Engineer: How does a nanobody grip a mostly helical surface where hydrophobic side chains lie among charged ones? The target is a luciferase-like monooxygenase from Mycobacteriaceae.

Target sequence: MTFLTVNASVAETTEEAQALLLPQLQMMGRLRTGQPLGALDLVEDAEATTMTPQAQAVVASGLRRAVVGSPTEAAEQVRALAEEFDVDEVMINPVGSARRGAEPATATARDTTLELLAKELF

Starting nanobody: QVQLQESGGGLVQAGGSLRLSCAASGSGVKFKVAGWYRQAPGKQREFVAISKLSATLYAGSVKGRFTISRDNAKNTVYLQMNSLEPEDTAVYYCNVDHRRRDYWGQGTQVTVSA

Analyst: It has to cover the greasy parts while giving buried polar groups partners. All structures and binding effects here are computed, not measured. Numbering is sequential along each chain, rather than by an antibody scheme.

Engineer: The first round changes binder Ser54Tyr, in CDR2. The serine hydrogen-bonds to target Thr14 and Glu73.

Analyst: Predicted binding is reduced, so the starting design stays the reference. No reliable pose emerges; the ring may be too bulky here.

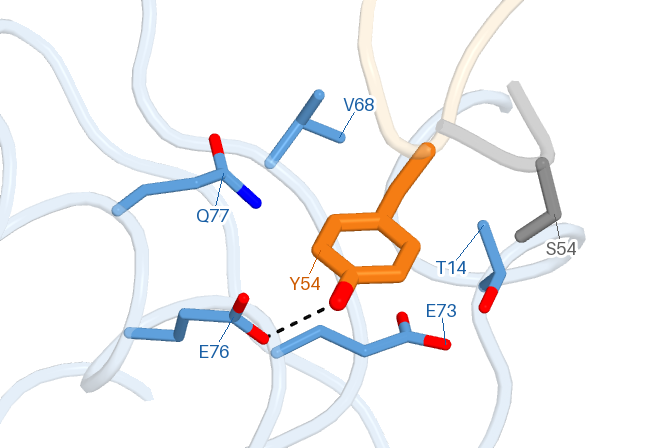
Ser54Tyr near target Thr14 and Glu73, with the old side chain gray, the new one orange and target residues blue. The close-ups each come from a single predicted structure, whose polar contacts are dashed; a bond that most other predictions lack is treated as absent in the text.

Engineer: What about Ala59Gly with Asn95Glu? Ala59 grazes target Gln56, and Asn95 in CDR3 hydrogen-bonds to target Arg64.

Analyst: Predicted binding is essentially unchanged, and neither is kept. Glu95 forms a salt bridge to Arg64, but CDR2 loses some packing, perhaps offsetting it.

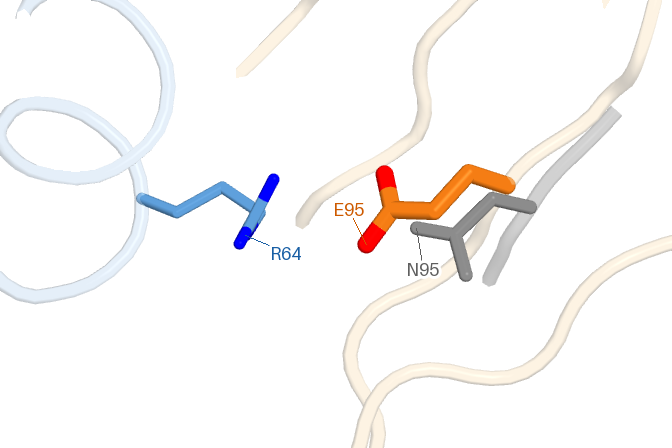
Asn95Glu beside target Arg64.

Engineer: Next is Arg100Ile in CDR3, where the arginine rests against target Phe85.

Analyst: This design is more likely to bind, by the model, and becomes the reference. Ile100 packs against target Glu84 as well as Phe85. A compact hydrophobic side chain probably suits that ring better than a flexible, charged one.

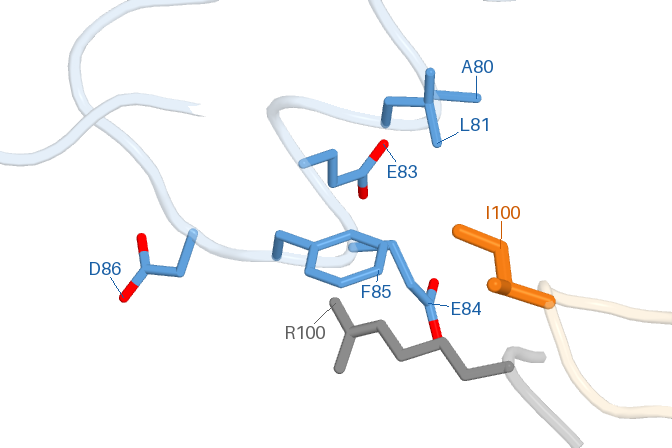
Arg100Ile near target Glu84 and Phe85.

Engineer: And Arg101Tyr, next door? That arginine has no lasting contact with the target.

Analyst: The prediction hardly moves, so Arg101 stays. Tyrosine finds no steady partner either.

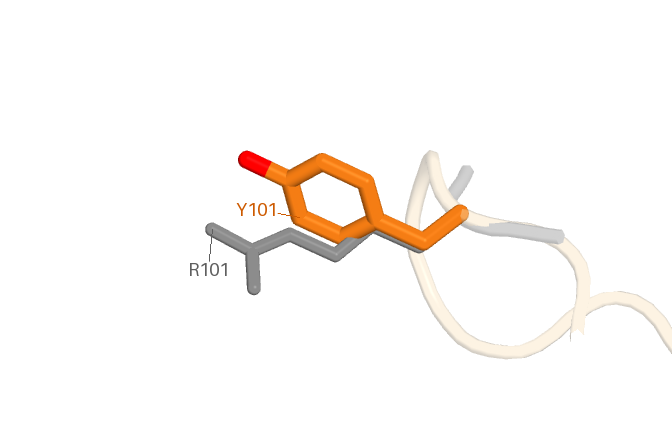
Arg101Tyr, with no target residue near enough to draw.

Engineer: Take Lys52Phe in CDR2. The lysine hydrogen-bonds to the backbone of target Leu63, Arg64 and Ala66, and packs against target Leu63 and Val68.

Analyst: Predicted binding is sharply reduced, and the change is dropped. The model cannot place this variant with confidence. Lysine's ammonium group can donate to backbone carbonyls where a helix ends, which a phenyl ring cannot do.

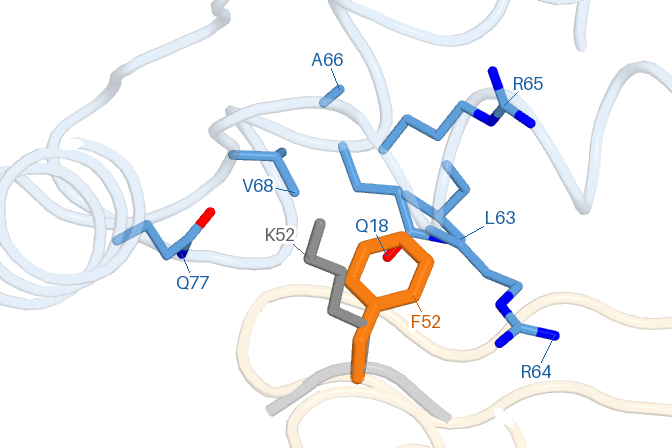
Lys52Phe laid onto the earlier pose, near target Leu63, Arg64 and Ala66.

Engineer: Does Lys52Thr, offering a hydroxyl to that same backbone, behave differently?

Analyst: It too is far less likely to bind, by the model, so Lys52 stays. Again the pose is uncertain. Threonine is small and polar, so reach and positive charge seem to be what is missing.

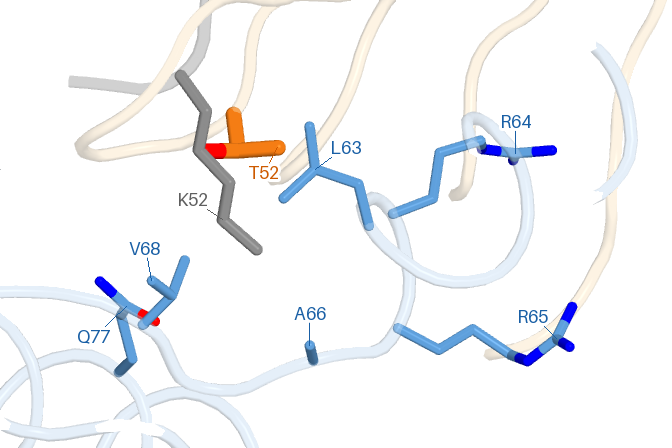
Lys52Thr near target Leu63, Arg64 and Ala66.

Engineer: How about Ile50Gly with Asp97Trp? Ile50 in CDR2 lies against target Arg64, which Asp97 in CDR3 only brushes in this reference.

Analyst: Predicted binding is greatly reduced, and both are discarded. No dependable pose remains. Removing support from Arg64 or crowding it could each be responsible.

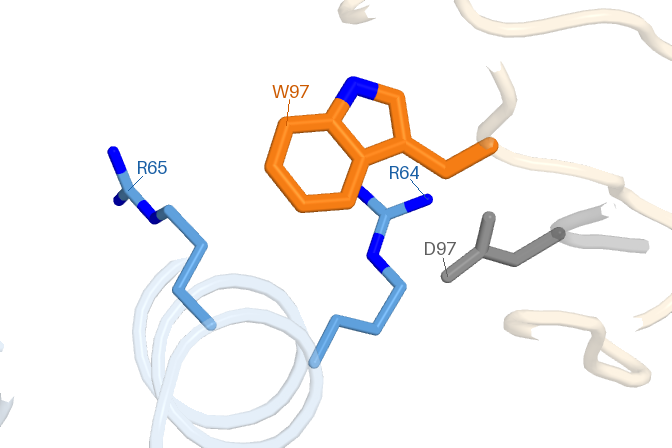
Asp97Trp near target Arg64 and Arg65.

Engineer: Now Ser54Gly with Leu57Tyr, both in CDR2. Ser54 hydrogen-bonds to target Thr14, and Leu57 packs against target Val59 and Leu63.

Analyst: Predicted binding is improved, making this the reference. Tyr57 lies across target Gln56, Val59 and Ala60, while Gly54 just skims Thr14. The broad ring plausibly covers the helix better, though this round cannot separate the changes.

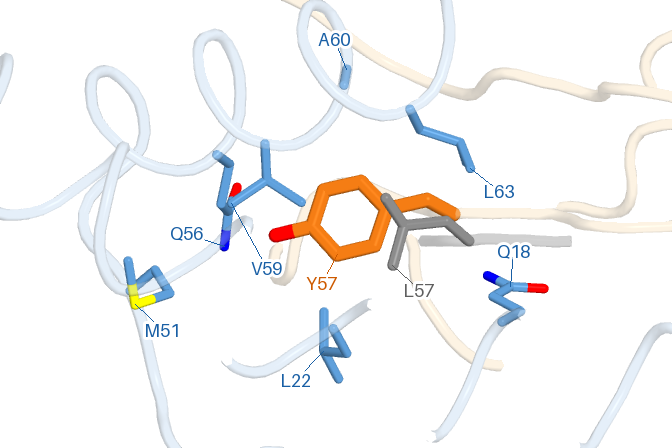
Leu57Tyr near target Gln56, Val59, Ala60 and Leu63.

Engineer: Consider Val29Tyr, Ala55Val and Asp102Glu. Val29 in CDR1 has no steady contact, Ala55 in CDR2 meets target Gln18, and Asp102 in CDR3 grazes target Arg64.

Analyst: Predicted binding is about level, and the reference stands. Val55 additionally reaches target Leu63, but neither Tyr29 nor Glu102 engages the target consistently.

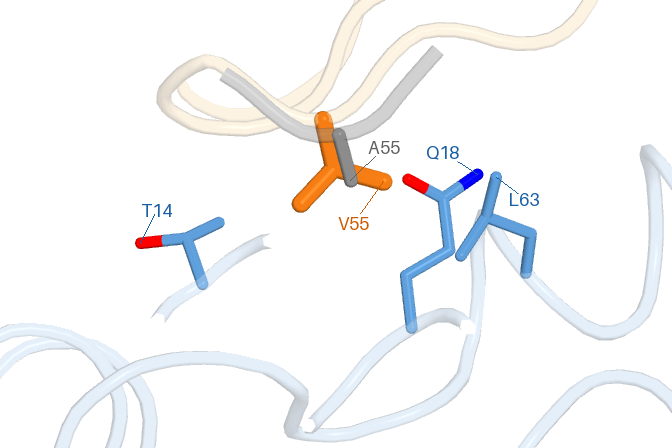
Ala55Val near target Thr14, Gln18 and Leu63.

Engineer: Suppose Ala55Val and Asp102Glu come with Leu53Gly instead. Leu53 packs against target Gln77.

Analyst: That combination is more likely to bind, by the model, and all three carry forward. Gly53 gives up its contact, Val55 nestles among target Gln18, Leu63 and Val68, and Glu102 forms a salt bridge with target Arg64. Glycine may let the loop settle, but Val29Tyr is also absent, so the credit is uncertain.

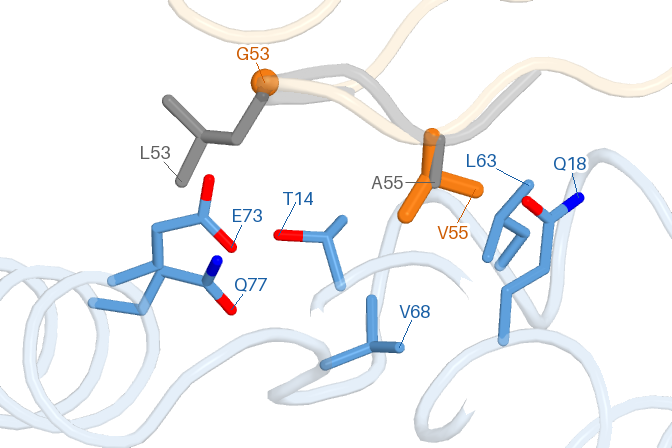
Ala55Val and Leu53Gly near target Gln18, Leu63, Val68 and Gln77.

Engineer: What of Lys52Leu, Val55Phe and Ala59His? Lys52 holds the target backbone, Val55 occupies that hydrophobic spot, and Ala59 brushes target Gln56.

Analyst: Predicted binding is heavily reduced; none is kept. There is no trustworthy pose. Losing the lysine could suffice, given its earlier replacements, so the other changes cannot be judged.

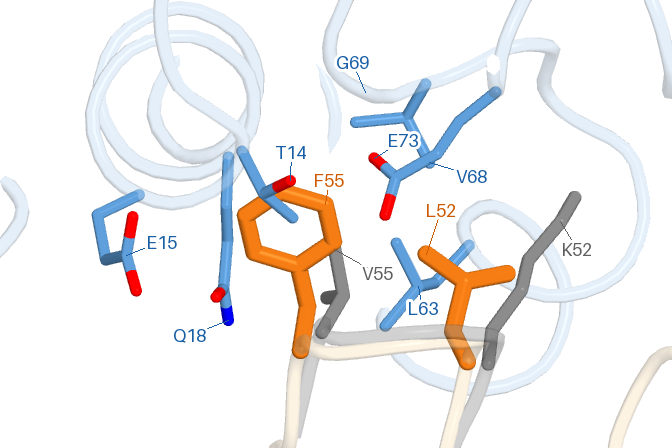
Lys52Leu and Val55Phe laid onto the earlier pose, near target Gln18, Leu63 and Val68.

Engineer: And Tyr57Leu alone? The tyrosine spans target Gln56, Val59 and Ala60.

Analyst: The reversal is less likely to bind, by the model, so tyrosine stays. Leucine touches target Val59 and Leu63, and binder framework Phe47 loses contact with target Ala57. This isolates a benefit of the tyrosine, probably its wider coverage of the helix.

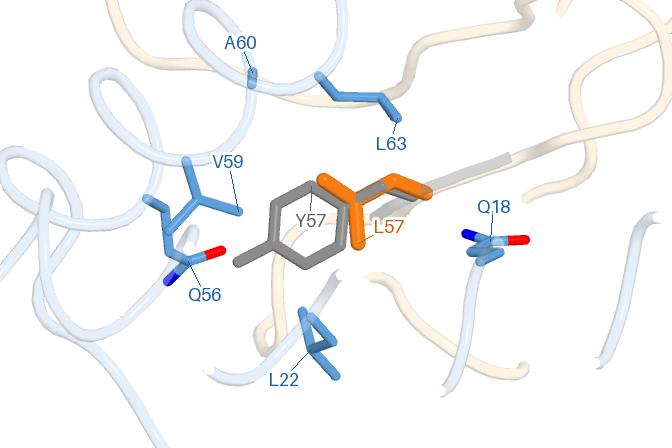
Tyr57Leu near target Gln56, Val59, Ala60 and Leu63.

Engineer: Next come Val33Phe, in CDR1, and Asp97Ser. Both original residues press against target Arg64, and Asp97 now forms a salt bridge with it.

Analyst: Predicted binding is reduced, and the reference holds. Phe33 still packs there, but Ser97 offers only a hydrogen bond, and binder Ile50 loses its Arg64 contact. Crowding or lost charge pairing might explain it.

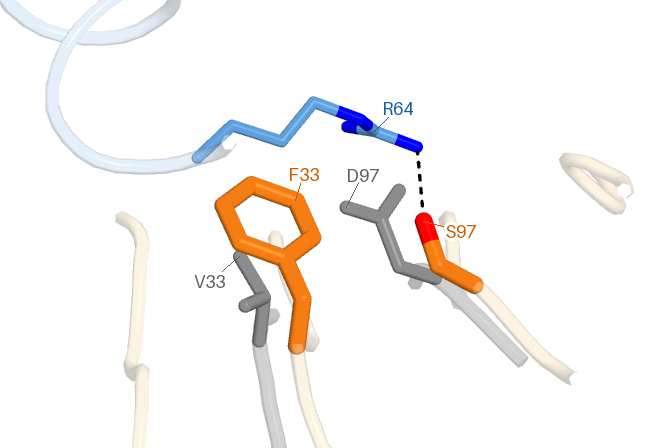
Asp97Ser and Val33Phe around target Arg64.

Engineer: What about Asp97Tyr with Arg99Ile? Asp97 has that salt bridge, while Arg99 in CDR3 scarcely meets target Glu84.

Analyst: Predicted binding is roughly unchanged, so neither carries forward. Tyr97 packs against target Arg64, which loses hydrogen bonds from binder Tyr37 and Asn95, and Ile99 covers target Ala80 and Glu84. New packing may compensate for lost polar contacts; the Asp97 salt bridge appears replaceable.

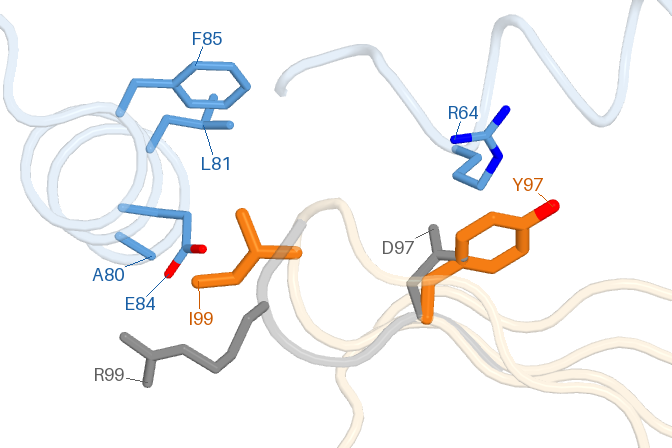
Arg99Ile and Asp97Tyr near target Arg64, Ala80 and Glu84.

Engineer: Take Val55Pro with Tyr57His. Val55 touches target Gln18, Leu63 and Val68; Tyr57 covers target Gln56, Val59 and Ala60.

Analyst: The pair is less likely to bind, by the model, and is set aside. Pro55 trades Leu63 for target Thr14. His57 contacts target Val59 and Leu63, as leucine did, again suggesting too little coverage, though proline may contribute.

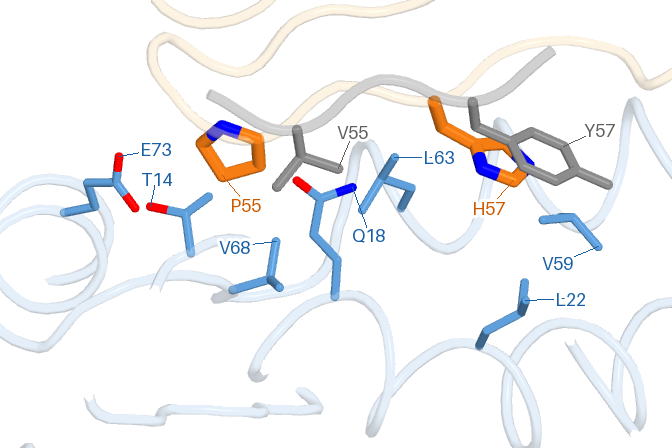
Val55Pro and Tyr57His near target Thr14, Gln18, Val59 and Leu63.

Engineer: How do Ile50Met and Asp97Lys fare? Ile50 packs against target Ala60 and Arg64, and Asp97 pairs with that arginine.

Analyst: Predicted binding is reduced, leaving the reference as it is. Met50 additionally reaches target Leu63, but Lys97 makes only glancing contact with target Arg64 and Glu84. Placing a positive charge beside arginine is a likely cost.

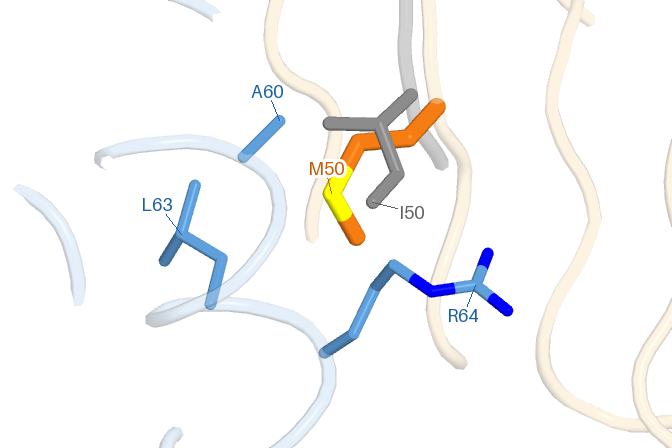
Ile50Met near target Ala60, Leu63 and Arg64.

Engineer: And Ala34Gly, Thr56Ile and His98Ile? Thr56 in CDR2 hydrogen-bonds through its backbone to target Gln18. The other two have no stable target contact.

Analyst: Predicted binding is improved, and this becomes the reference. Ile56 keeps the backbone bond, while Gly34 and Ile98 stay clear of the target. Binder Tyr57 gains target Leu63, and binder Tyr37 loses its bond to target Arg64. These contacts do not explain the gain.

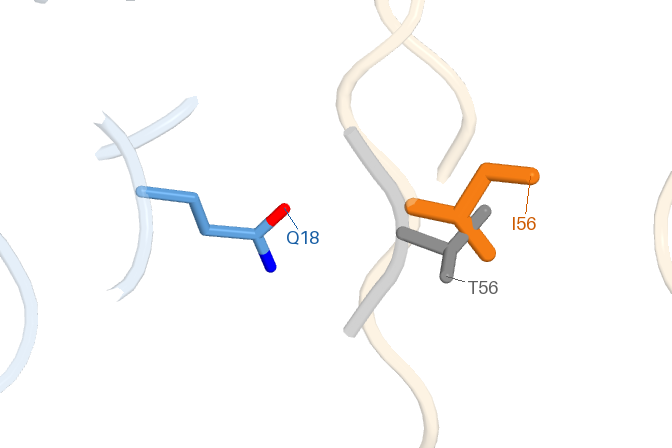
Thr56Ile beside target Gln18.

Engineer: Which design is best overall?

Analyst: This latest reference, carrying Ala34Gly, Leu53Gly, Ser54Gly, Ala55Val, Thr56Ile, Leu57Tyr, His98Ile, Arg100Ile and Asp102Glu. It is far more likely to bind than the start, by the model, although confidence in its interface is only moderate.

Final nanobody: QVQLQESGGGLVQAGGSLRLSCAASGSGVKFKVGGWYRQAPGKQREFVAISKGGVIYYAGSVKGRFTISRDNAKNTVYLQMNSLEPEDTAVYYCNVDIRIREYWGQGTQVTVSA

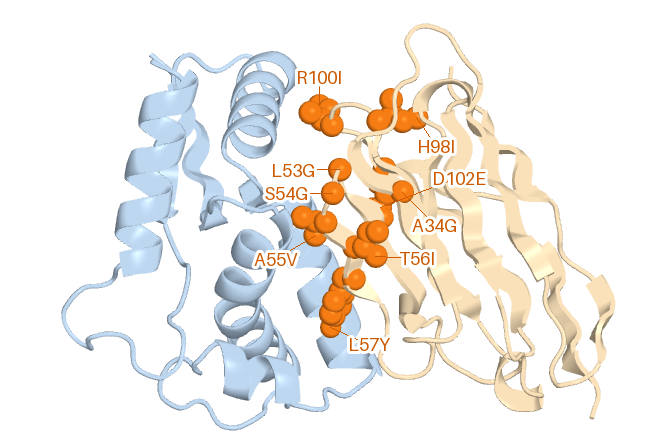
The final complex, with the target pale blue, the binder pale orange and side chains that differ from the start as orange spheres.

Engineer: So what does this target want from a binder?

Analyst: The predictions most strongly favor binder Lys52, reaching the backbone of target Leu63, Arg64 and Ala66. Around target Arg64 they favor aliphatic packing from binder Val33 and Ile50, with acidic partners at binder positions 97 and 102.

On the hydrophobic surfaces, they favor binder Tyr57 and Phe47 along the helix bearing target Ala60, binder Val55 against target Leu63 and Val68, and binder Ile100 against target Phe85. Glycines at binder 53 and 54 accompany the predicted gains. The predictions weigh against replacing Lys52, putting a bulky ring at 54 or shrinking Tyr57, and, less certainly, against bringing positive charge next to the target's Arg64.